# Computed effects of substitutions in a nanobody against MqsR

The target was the motility quorum-sensing regulator MqsR from Myxococcota.

Target sequence, possibly one domain of the protein: MEKRTPTYDLEGFRQEFCSAKALRMTRTAQDTGLQLGLTLQDVVQVVQSMKRAHFSKSMTSHANHRIWQDVYHVPWGSVLLYVKLTVDDRGRLILSMKEK

Starting nanobody, with both chains numbered sequentially: QVQLVETGGGLVQTGGSLRLSCKASGRGLRYVAGGWFRQAPGKERDFVAKINMKIAYTTYADSVKGRFTISRDNASNMVYLLMNNLKPEDTAVYYCAAEYYDLDAGYSLESKRYWGQGTQVTVSS

Predicted structure:
């Protein structure tokens, strides 16, 4: 399922992911970071730069239809990042990221 | 072992320009960010500029925006700082910084920062 409004409060993710130690990333996000030469602190700054205007859609996970994923298209240097903000099955905030 | 060598410091008059260079001895894809910091006598080391080596994303301290330009050459592992419209307040020892992925930290984006020995920049009135 998809919708055109965010499921999660972006400011909540910005507050949670305010330091390298606080990041919780998928394997996909780590792969993307390595491919683009990003450090943990760079990923923190990507999250801090995110705005509502970057929001694209909210969609349910194929693996769990009860979990929503908010998709943002975030400019970063010469690339455009496809950033997913979501939660795990314990409700902890998690980030996924690909080059669009 | 990563080693950084800075060149290009010196004495220059107010309004003048200098170009600092930094060569990193390490090779490979783990060199991810270059940068410059500066330290005036009796003060803390302050951030000046940073560049991502792969995608050229840059960040500057507010005090140098519009006057300083950081750039890099991935083929030579070089990072440059072009300093225009220099002021006496820019007088400091300038340190090259480099960030490398920490391969001992496993599969992660963790990094280590390495420092050069510094090059003196003196801006006279």
């Amino acid at each position: 399922m998809e919708k055109r409004t965010p499921t999660y409060d972006l400011e909540g993710f910005r507050q949670e992911f305010c330091s390298a130690k606080a990041l919780r990333m998928t394997r996909t996000a780590q792969d993307t970071g390595l491919q683009l030469g990003l450090t943990l602190q760079d990923v923190v700054q990507v999250v801090q730069s995110m705005k509502r205007a970057h929001f694209s859609k909210s969609m349910t996970s194929h693996a769990n239809h009860r979990i929503w994923q908010d998709v943002y298209h975030v400019p970063w240097g010469s690339v455009l990042l496809y950033v997913k903000l979501t939660v795990d099955d314990r409700g902890r905030l998690i980030l996924s990221m690909k080059e669009k | 072992q990563v080693q950084l060598v800075e060149t290009g410091g010196g004495l220059v008059q107010t309004g003048g320009s200098l170009r600092l260079s930094c060569k990193a001895s390490g090779r490979g894809l783990r060199y991810v960010a270059g940068g410059w910091f500066r330290q005036a006598p009796g003060k803390e080391r302050d951030f000046v500029a940073k560049i991502n080596m792969k995608i050229a994303y840059t960040t500057y301290a507010d005090s140098v925006k519009g006057r300083f330009t950081i750039s890099r050459d991935n083929a030579s592992n070089m990072v440059y700082l072009l300093m225009n419209n220099l002021k006496p307040e820019d007088t400091a020892v300038y340190y090259c910084a480099a960030e490398y992925y920490d391969l001992d930290a496993g599969y992660s984006l963790e990094s280590k920062r390495y420092w050069g020995q510094g090059t003196q920049v003196t801006v006279s009135s």

The structures and the binding effects described here were all computed; none was measured.

## Val32Thr, Tyr101Val and Leu109Ile

The first design carried three substitutions, Val32Thr in CDR1 and Tyr101Val and Leu109Ile in CDR3, and together they were predicted to be severely damaging. In the starting design, Val32 sat against the target's Gly37. The side chain of Tyr101 hydrogen-bonded to the backbone of the target's Gly33 and Leu38 and lay against Leu34, Gly37 and Leu38. Leu109 was surrounded by the target's Met25, Gly33, Leu34, Thr39 and Leu40, and shared a backbone-to-backbone hydrogen bond with Leu40. The model could not place the new design with confidence, so its contacts cannot be compared. Valine has no hydroxyl with which to replace tyrosine's hydrogen bonds, which may have contributed, but the three effects were not separated. The starting design remained the best so far.

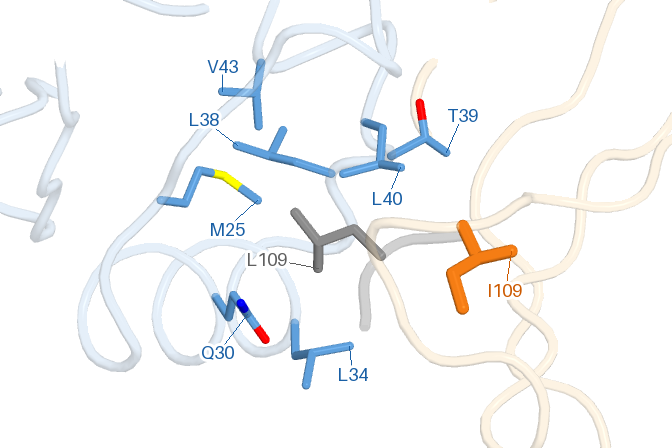
Close-up of Leu109Ile laid onto the earlier design's pose, with the old side chain in gray, the new one in orange and target residues including Met25, Leu34 and Leu40 in blue. The close-ups each come from a single predicted structure, whose polar contacts are dashed; some don't hold up in repeat predictions, and the text doesn't count them.

## Lys54Arg

The next design replaced Lys54 in CDR2 with arginine, and the modelled interaction became plainly stronger. Lys54 had hydrogen-bonded through its side chain to the backbone of the target's Gln35 while resting on Gln35 and Leu36. Arg54 instead hydrogen-bonded to the backbone of Leu34 and rested on Leu36 and Gly37. Both residues are positively charged, so charge alone does not account for the gain; the larger arginine side chain, with more hydrogen-bonding groups, possibly suited this stretch of backbone better. Arg54 was carried forward in the best design so far.

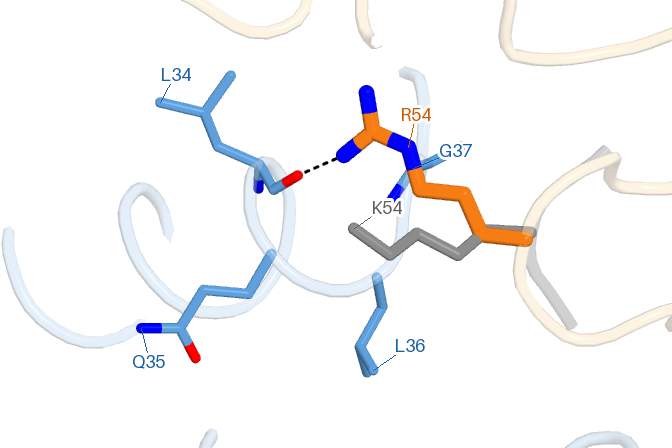
Close-up of Lys54Arg beside the target's Leu34, Gln35, Leu36 and Gly37.

## Glu110Leu

Glu110Leu, in CDR3, scored below the best design so far by a plain margin. Glu110 had only grazed the target's Leu40, whereas Leu110 settled firmly against it. A nonpolar side chain meeting a nonpolar neighbor would ordinarily look favorable, so the listed contacts do not explain the predicted loss. Glu110 was retained.

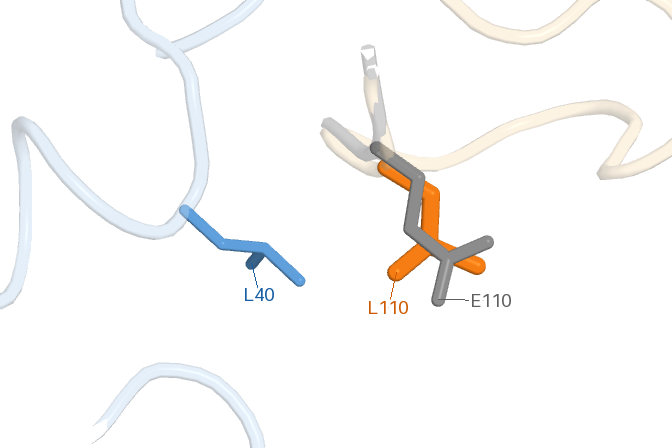
Close-up of Glu110Leu beside the target's Leu40.

## Asn52Trp and Gly106Val

This design paired Asn52Trp in CDR2 with Gly106Val in CDR3, and it was far inferior by the score. Asn52 had used its side chain to hydrogen-bond to the backbone of the target's Leu36 and Gly37, while Gly106 had made no lasting contact with the target. No trustworthy pose emerged for the pair. Tryptophan is much bulkier than asparagine and may have been hard to fit here, but this design could not show which substitution was responsible. Neither was kept.

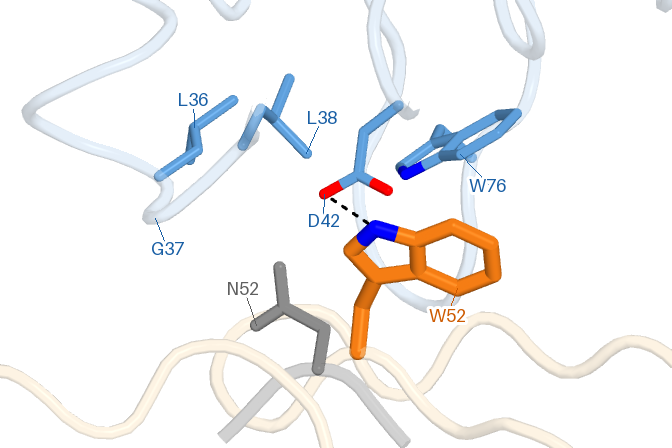
Close-up of Asn52Trp near the target's Leu36, Gly37, Leu38, Asp42 and Trp76.

## Asn52Trp

Asn52Trp was then modelled by itself, and it too was expected to reduce affinity greatly. The same side-chain hydrogen bonds to the backbone of the target's Leu36 and Gly37 were at stake, and again the model did not settle on a reliable pose. The tryptophan was therefore enough to cause a large predicted loss without any change at Gly106. Its bulk remains a plausible reason, though without a dependable pose it cannot be confirmed. Asn52 stayed in the best design so far.

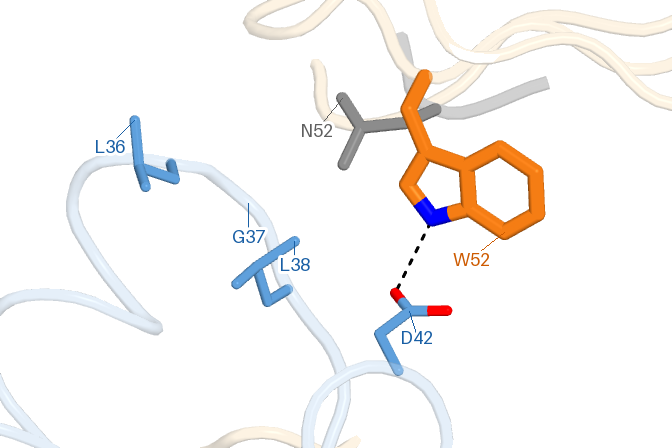
Close-up of Asn52Trp near the target's Leu36, Gly37, Leu38 and Asp42.

## Tyr57Gln and Leu109Arg

A design with Tyr57Gln in CDR2 and Leu109Arg in CDR3 scored far below the best design so far. Tyr57 had lain against the target's Trp76 and Gly77, and Leu109 had occupied its largely nonpolar surroundings of Met25, Gly33, Leu34, Thr39 and Leu40. The binder could not be positioned confidently after the two changes. Glutamine gives up an aromatic ring next to Trp76, and arginine brings a charge among nonpolar neighbors; either could have done harm, and the design did not tell them apart. Both original residues were kept.

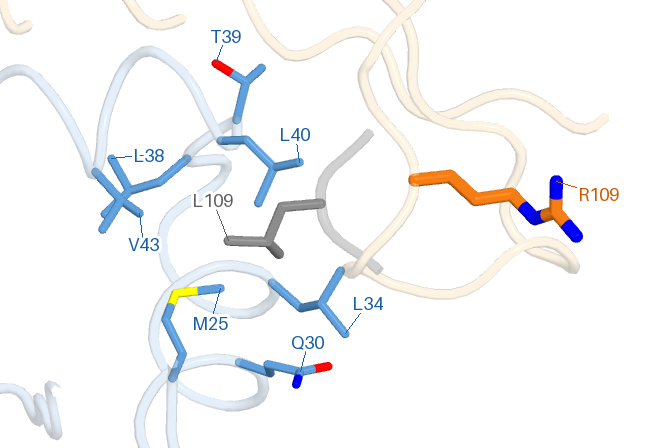
Close-up of Leu109Arg laid onto the earlier design's pose, with target residues including Met25, Leu34, Leu38 and Leu40.

## Leu109Glu

Leu109Glu was a single substitution in CDR3, and the prediction was again strongly damaging. The leucine's contacts with the target's Met25, Gly33, Leu34, Thr39 and Leu40 were no longer supported by a confident pose. Here the loss could be assigned to position 109 itself. Glutamate places a negative charge where leucine had offered a nonpolar surface, a likely reason for the poor result. Leu109 remained in place.

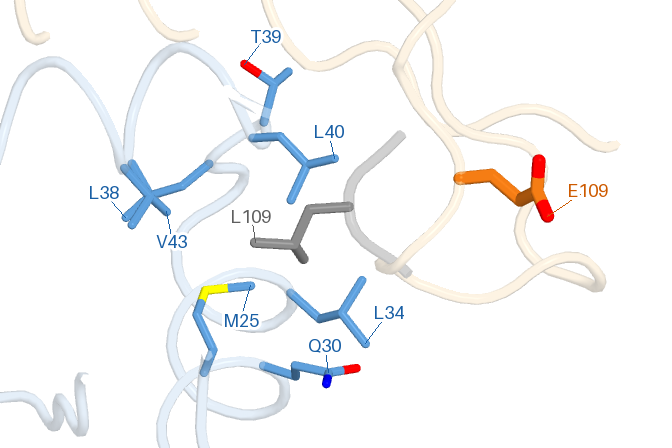
Close-up of Leu109Glu laid onto the earlier design's pose, with target residues including Met25, Leu34, Leu38 and Leu40.

## Asn52Trp, Tyr107Arg and Glu110Leu

This design joined Asn52Trp in CDR2 to Tyr107Arg and Glu110Leu in CDR3, and it was superior to the best design so far by a plain margin. Trp52 now had a confident position, hydrogen-bonding to the target's Asp42 and lying against Asp42 and Trp76. Tyr107 had hydrogen-bonded to the target's Arg27 and Asp31 and touched Arg27, Gln30 and Leu34; Arg107 formed a salt bridge with Asp31 and kept the contact with Leu34, although it also sat near the like-charged Arg27. Leu110 rested on Leu40.

Asn52Trp and Glu110Leu had each been unfavorable alone, so their value appeared to depend on context. The new attraction between Arg107 and Asp31 may have helped, but Tyr107Arg was not tested separately. All three substitutions were carried forward.

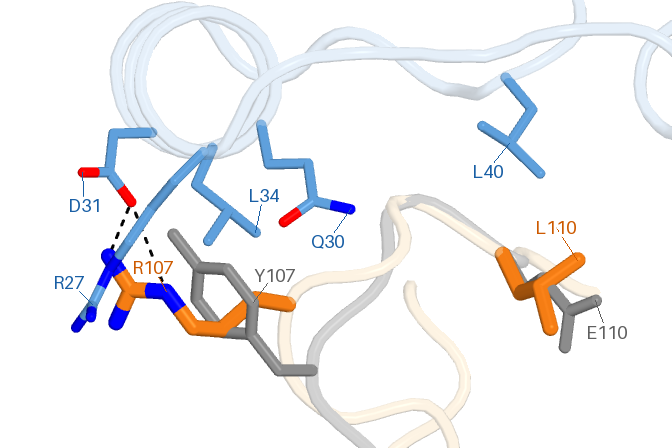
Close-up of Tyr107Arg and Glu110Leu beside the target's Arg27, Gln30, Asp31, Leu34 and Leu40.

## Arg54His

Replacing Arg54 in CDR2 with histidine was expected to reduce affinity by a large amount. His54 still touched the target's Leu36 and Gly37, but the side-chain hydrogen bond to the backbone of Leu34 was gone. The binder's Arg30 made a hydrogen bond to that same backbone, while Trp52 lost its contact with Trp76. Histidine is shorter than arginine, which may be why it did not keep the bond, and the partial replacement by Arg30 did not rescue the score. Arg54 was retained.

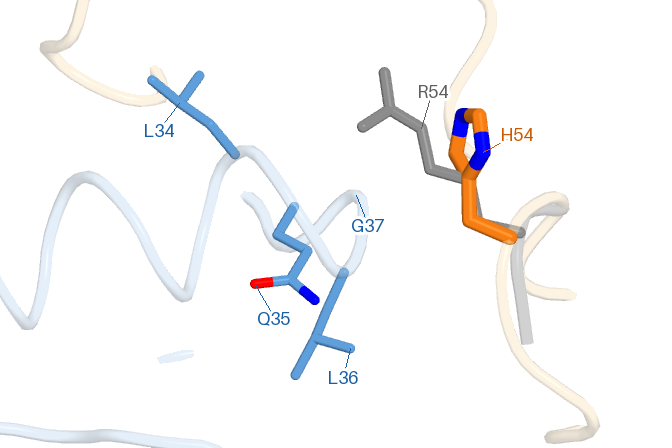
Close-up of Arg54His beside the target's Leu34, Gln35, Leu36 and Gly37.

## Arg54Asp

Arg54Asp, at the same CDR2 position, was also far inferior by the score. Arg54 had hydrogen-bonded to the backbone of the target's Leu34 and rested on Leu36 and Gly37; with aspartate, the modelled complex was too uncertain for contacts to be read. Aspartate is both shorter than arginine and opposite in charge, so it was probably a poor substitute for a long, positively charged side chain. The best design so far was unchanged.

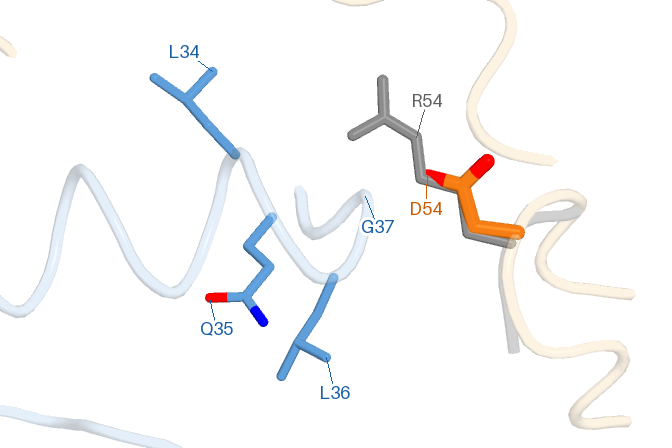
Close-up of Arg54Asp laid onto the earlier design's pose, beside the target's Leu34, Gln35, Leu36 and Gly37.

## Leu109Gln

Leu109Gln returned to the CDR3 leucine, and the modelled interaction became much weaker. Leu109 had kept its contacts with the target's Met25, Gly33, Leu34, Thr39 and Leu40, together with the backbone hydrogen bond to Leu40. Glutamine left the model without a convincing pose. It carries no charge, so polarity alone may be unwelcome among these mostly nonpolar neighbors. Leu109 was kept.

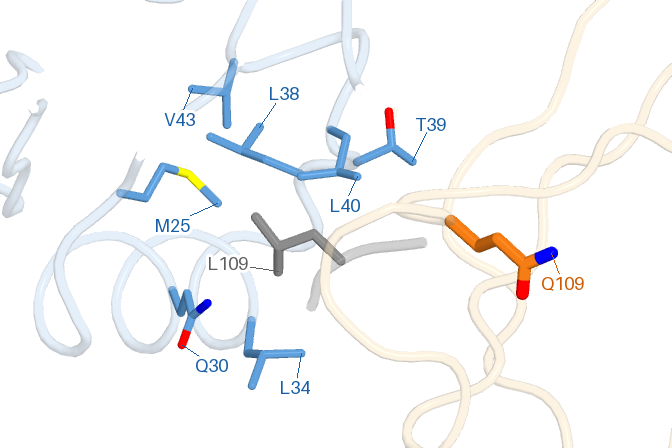
Close-up of Leu109Gln laid onto the earlier design's pose, with target residues including Met25, Leu34, Leu38 and Leu40.

## Val32Gln, Tyr101Met and Leu110Tyr

Val32Gln in CDR1 was combined with Tyr101Met and Leu110Tyr in CDR3, and the set was predicted to be highly damaging. Val32 had touched the target's Gly37, Tyr101 had held the backbone of Gly33 and Leu38 through side-chain hydrogen bonds, and Leu110 had rested on Leu40. None of these contacts could be followed into a dependable new pose. Methionine cannot supply the hydrogen bonds of tyrosine's hydroxyl, a possible part of the loss, but the three changes were never separated. None was carried forward.

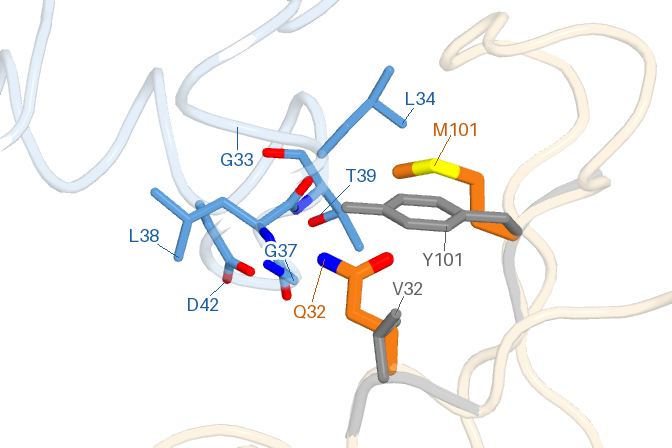
Close-up of Val32Gln and Tyr101Met laid onto the earlier design's pose, with target residues including Gly33, Gly37 and Leu38.

## Tyr57Met and Leu103Glu

With Tyr57Met in CDR2 and Leu103Glu in CDR3, the design scored plainly above the best so far. Met57 kept the contacts of Tyr57 with the target's Trp76 and Gly77, so a flexible nonpolar side chain seemed able to stand in for the aromatic ring. Position 103 had no steady target contact before or after. Elsewhere, Arg107 gained contacts with the target's Arg27 and Gln30, while Trp52 lost Trp76 and Arg54 lost both its hydrogen bond to the Leu34 backbone and its contact with Gly37. These mixed changes do not clearly explain the gain, nor do they divide it between the two substitutions. Both became part of the best design so far.

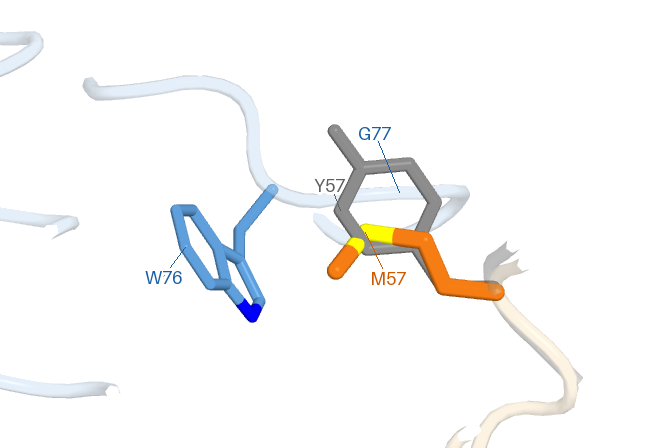
Close-up of Tyr57Met beside the target's Trp76 and Gly77.

## Arg54Lys, Tyr101Val and Arg107Tyr

Arg54Lys in CDR2 was tried with Tyr101Val and Arg107Tyr in CDR3, and the result was far below the best design so far. Arg54 had been hydrogen-bonding to the backbone of the target's Gln35; Lys54 lost that bond and kept only Leu36. Val101 lost the tyrosine's hydrogen bonds to the backbone of Gly33 and Leu38 and did little more than brush Thr39. Tyr107 still touched Arg27, Gln30 and Leu34 but, being uncharged, could not maintain the salt bridge with Asp31. Polar contacts were thus lost at all three positions, and the damage cannot be assigned to any one of them. The original three residues stayed.

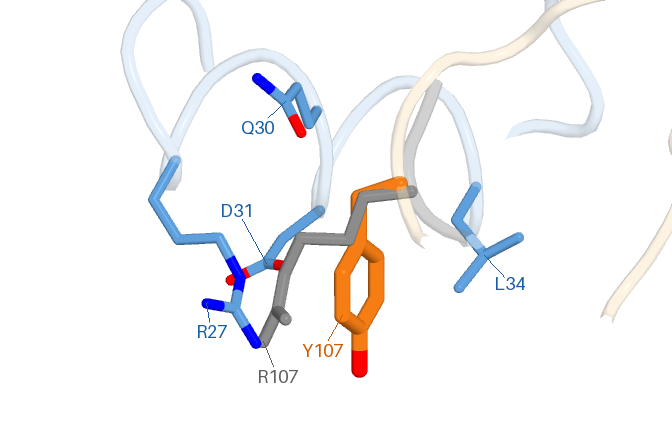
Close-up of Arg107Tyr beside the target's Arg27, Gln30, Asp31 and Leu34.

## Trp52Tyr

Trp52Tyr, in CDR2, was inferior by the score, though not drastically. Tyr52 kept the hydrogen bond to the target's Asp42 and the contact with that residue, and it added a contact with Leu38. By this account the interface lost nothing at position 52, so the contacts do not explain the predicted weakening. Trp52 was retained.

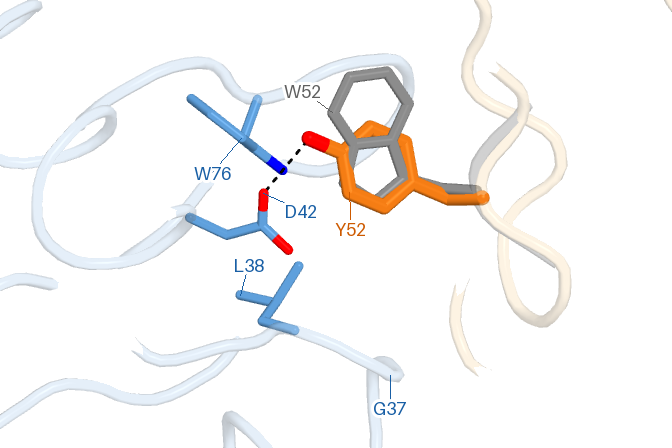
Close-up of Trp52Tyr near the target's Gly37, Leu38, Asp42 and Trp76.

## Met57Val and Ser108Met

Met57Val in CDR2 and Ser108Met in CDR3 were expected, as a pair, to reduce affinity greatly. Val57 still met the target's Trp76 and Gly77, and Met108 exchanged a marginal touch on Leu40 for contact with Gln30. Nearby, Arg107 lost its contacts with Gln30 and Leu34, and Leu109 lost Met25. The larger methionine at position 108 may have crowded Arg107 away from Gln30, but the pair was not split, so this remains tentative. Met57 and Ser108 were kept.

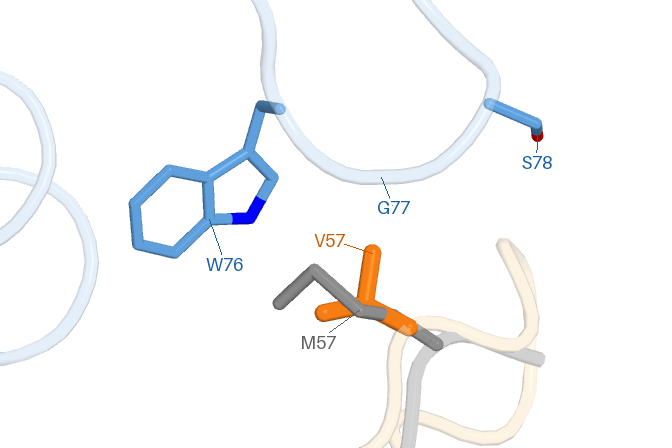
Close-up of Met57Val beside the target's Trp76, Gly77 and Ser78.

## Arg30Lys and Arg107Lys

Arg30Lys in CDR1 and Arg107Lys in CDR3 were predicted to be tolerated together, leaving the score essentially level. Arg30 had only skimmed the target's Leu34, and Lys30 made no steady contact. Lys107 lost the salt bridge with Asp31 and the contacts with Arg27, Gln30 and Leu34, while remaining near the like-charged Arg27. Arg54, in turn, regained its hydrogen bond to the Leu34 backbone and its contact with Gly37, though Ile55 lost Leu36. The gains at Arg54 may have offset the losses at position 107. With no improvement, the best design so far was left as it was.

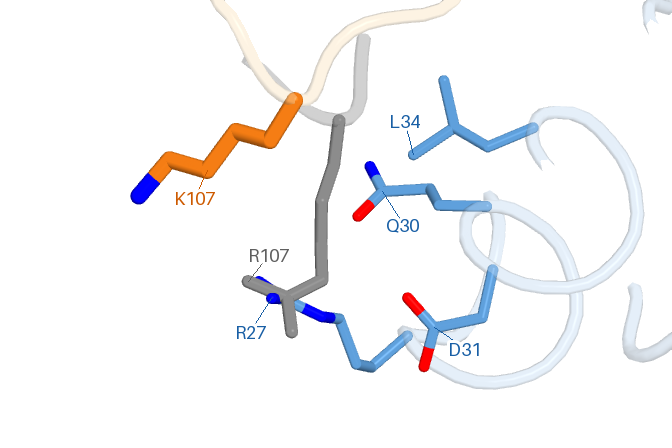
Close-up of Arg107Lys beside the target's Arg27, Gln30, Asp31 and Leu34.

## The best design overall

The best design overall was the one reached with Tyr57Met and Leu103Glu. Relative to the starting nanobody it carried Asn52Trp, Lys54Arg, Tyr57Met, Leu103Glu, Tyr107Arg and Glu110Leu, and its predicted binding was far stronger.

Final design: QVQLVETGGGLVQTGGSLRLSCKASGRGLRYVAGGWFRQAPGKERDFVAKIWMRIAMTTYADSVKGRFTISRDNASNMVYLLMNNLKPEDTAVYYCAAEYYDEDAGRSLLSKRYWGQGTQVTVSS

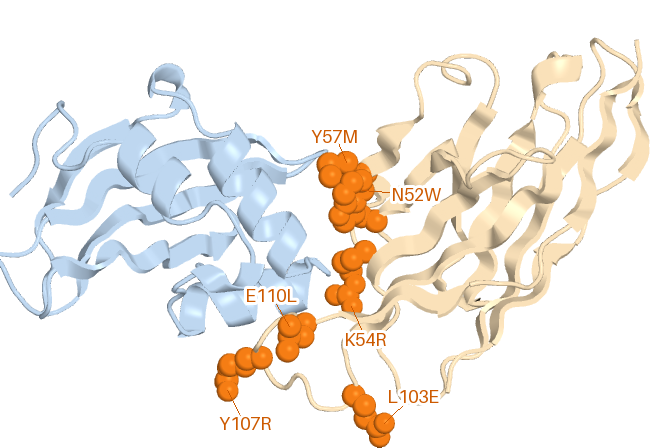
The whole final complex, with the target in pale blue, the binder in pale orange and the side chains that differ from the start shown as orange spheres.

## What this target wants from a binder

The predictions favor a nonpolar CDR3 anchor at position 109, where leucine meets the target's Met25, Gly33, Leu34, Thr39 and Leu40. Glutamate and glutamine were each strongly damaging there on their own; arginine and isoleucine also appeared in failing designs, but only alongside other changes. Tyrosine at position 101 is best kept, since its side chain bonds to the backbone of Gly33 and Leu38. Valine and methionine accompanied large losses there, though never in isolation.

At position 54, a long, positively charged side chain is favored. Arginine outscored lysine in a direct comparison, and histidine and aspartate were far worse. Position 107 faces Asp31 and appears to suit a positive charge, but arginine arrived there with other substitutions, and lysine held the score level only in company with Arg30Lys.

Position 57 needs a side chain that can cover Trp76 and Gly77. Tyrosine and methionine both served, while glutamine and valine appeared only in paired designs that scored far lower. Positions 52 and 110 call for caution: tryptophan and leucine were unfavorable there when introduced singly, yet both belonged to an improved combination, and tyrosine was then weaker than tryptophan at 52. Valine at position 32, against Gly37, was replaced only in failing combinations, so its own importance is unsettled.

Overall, the predictions advise against polar or charged groups at position 109 and against short or negatively charged ones at position 54. They also advise against judging a substitution by its contacts alone, because several outcomes did not follow from them.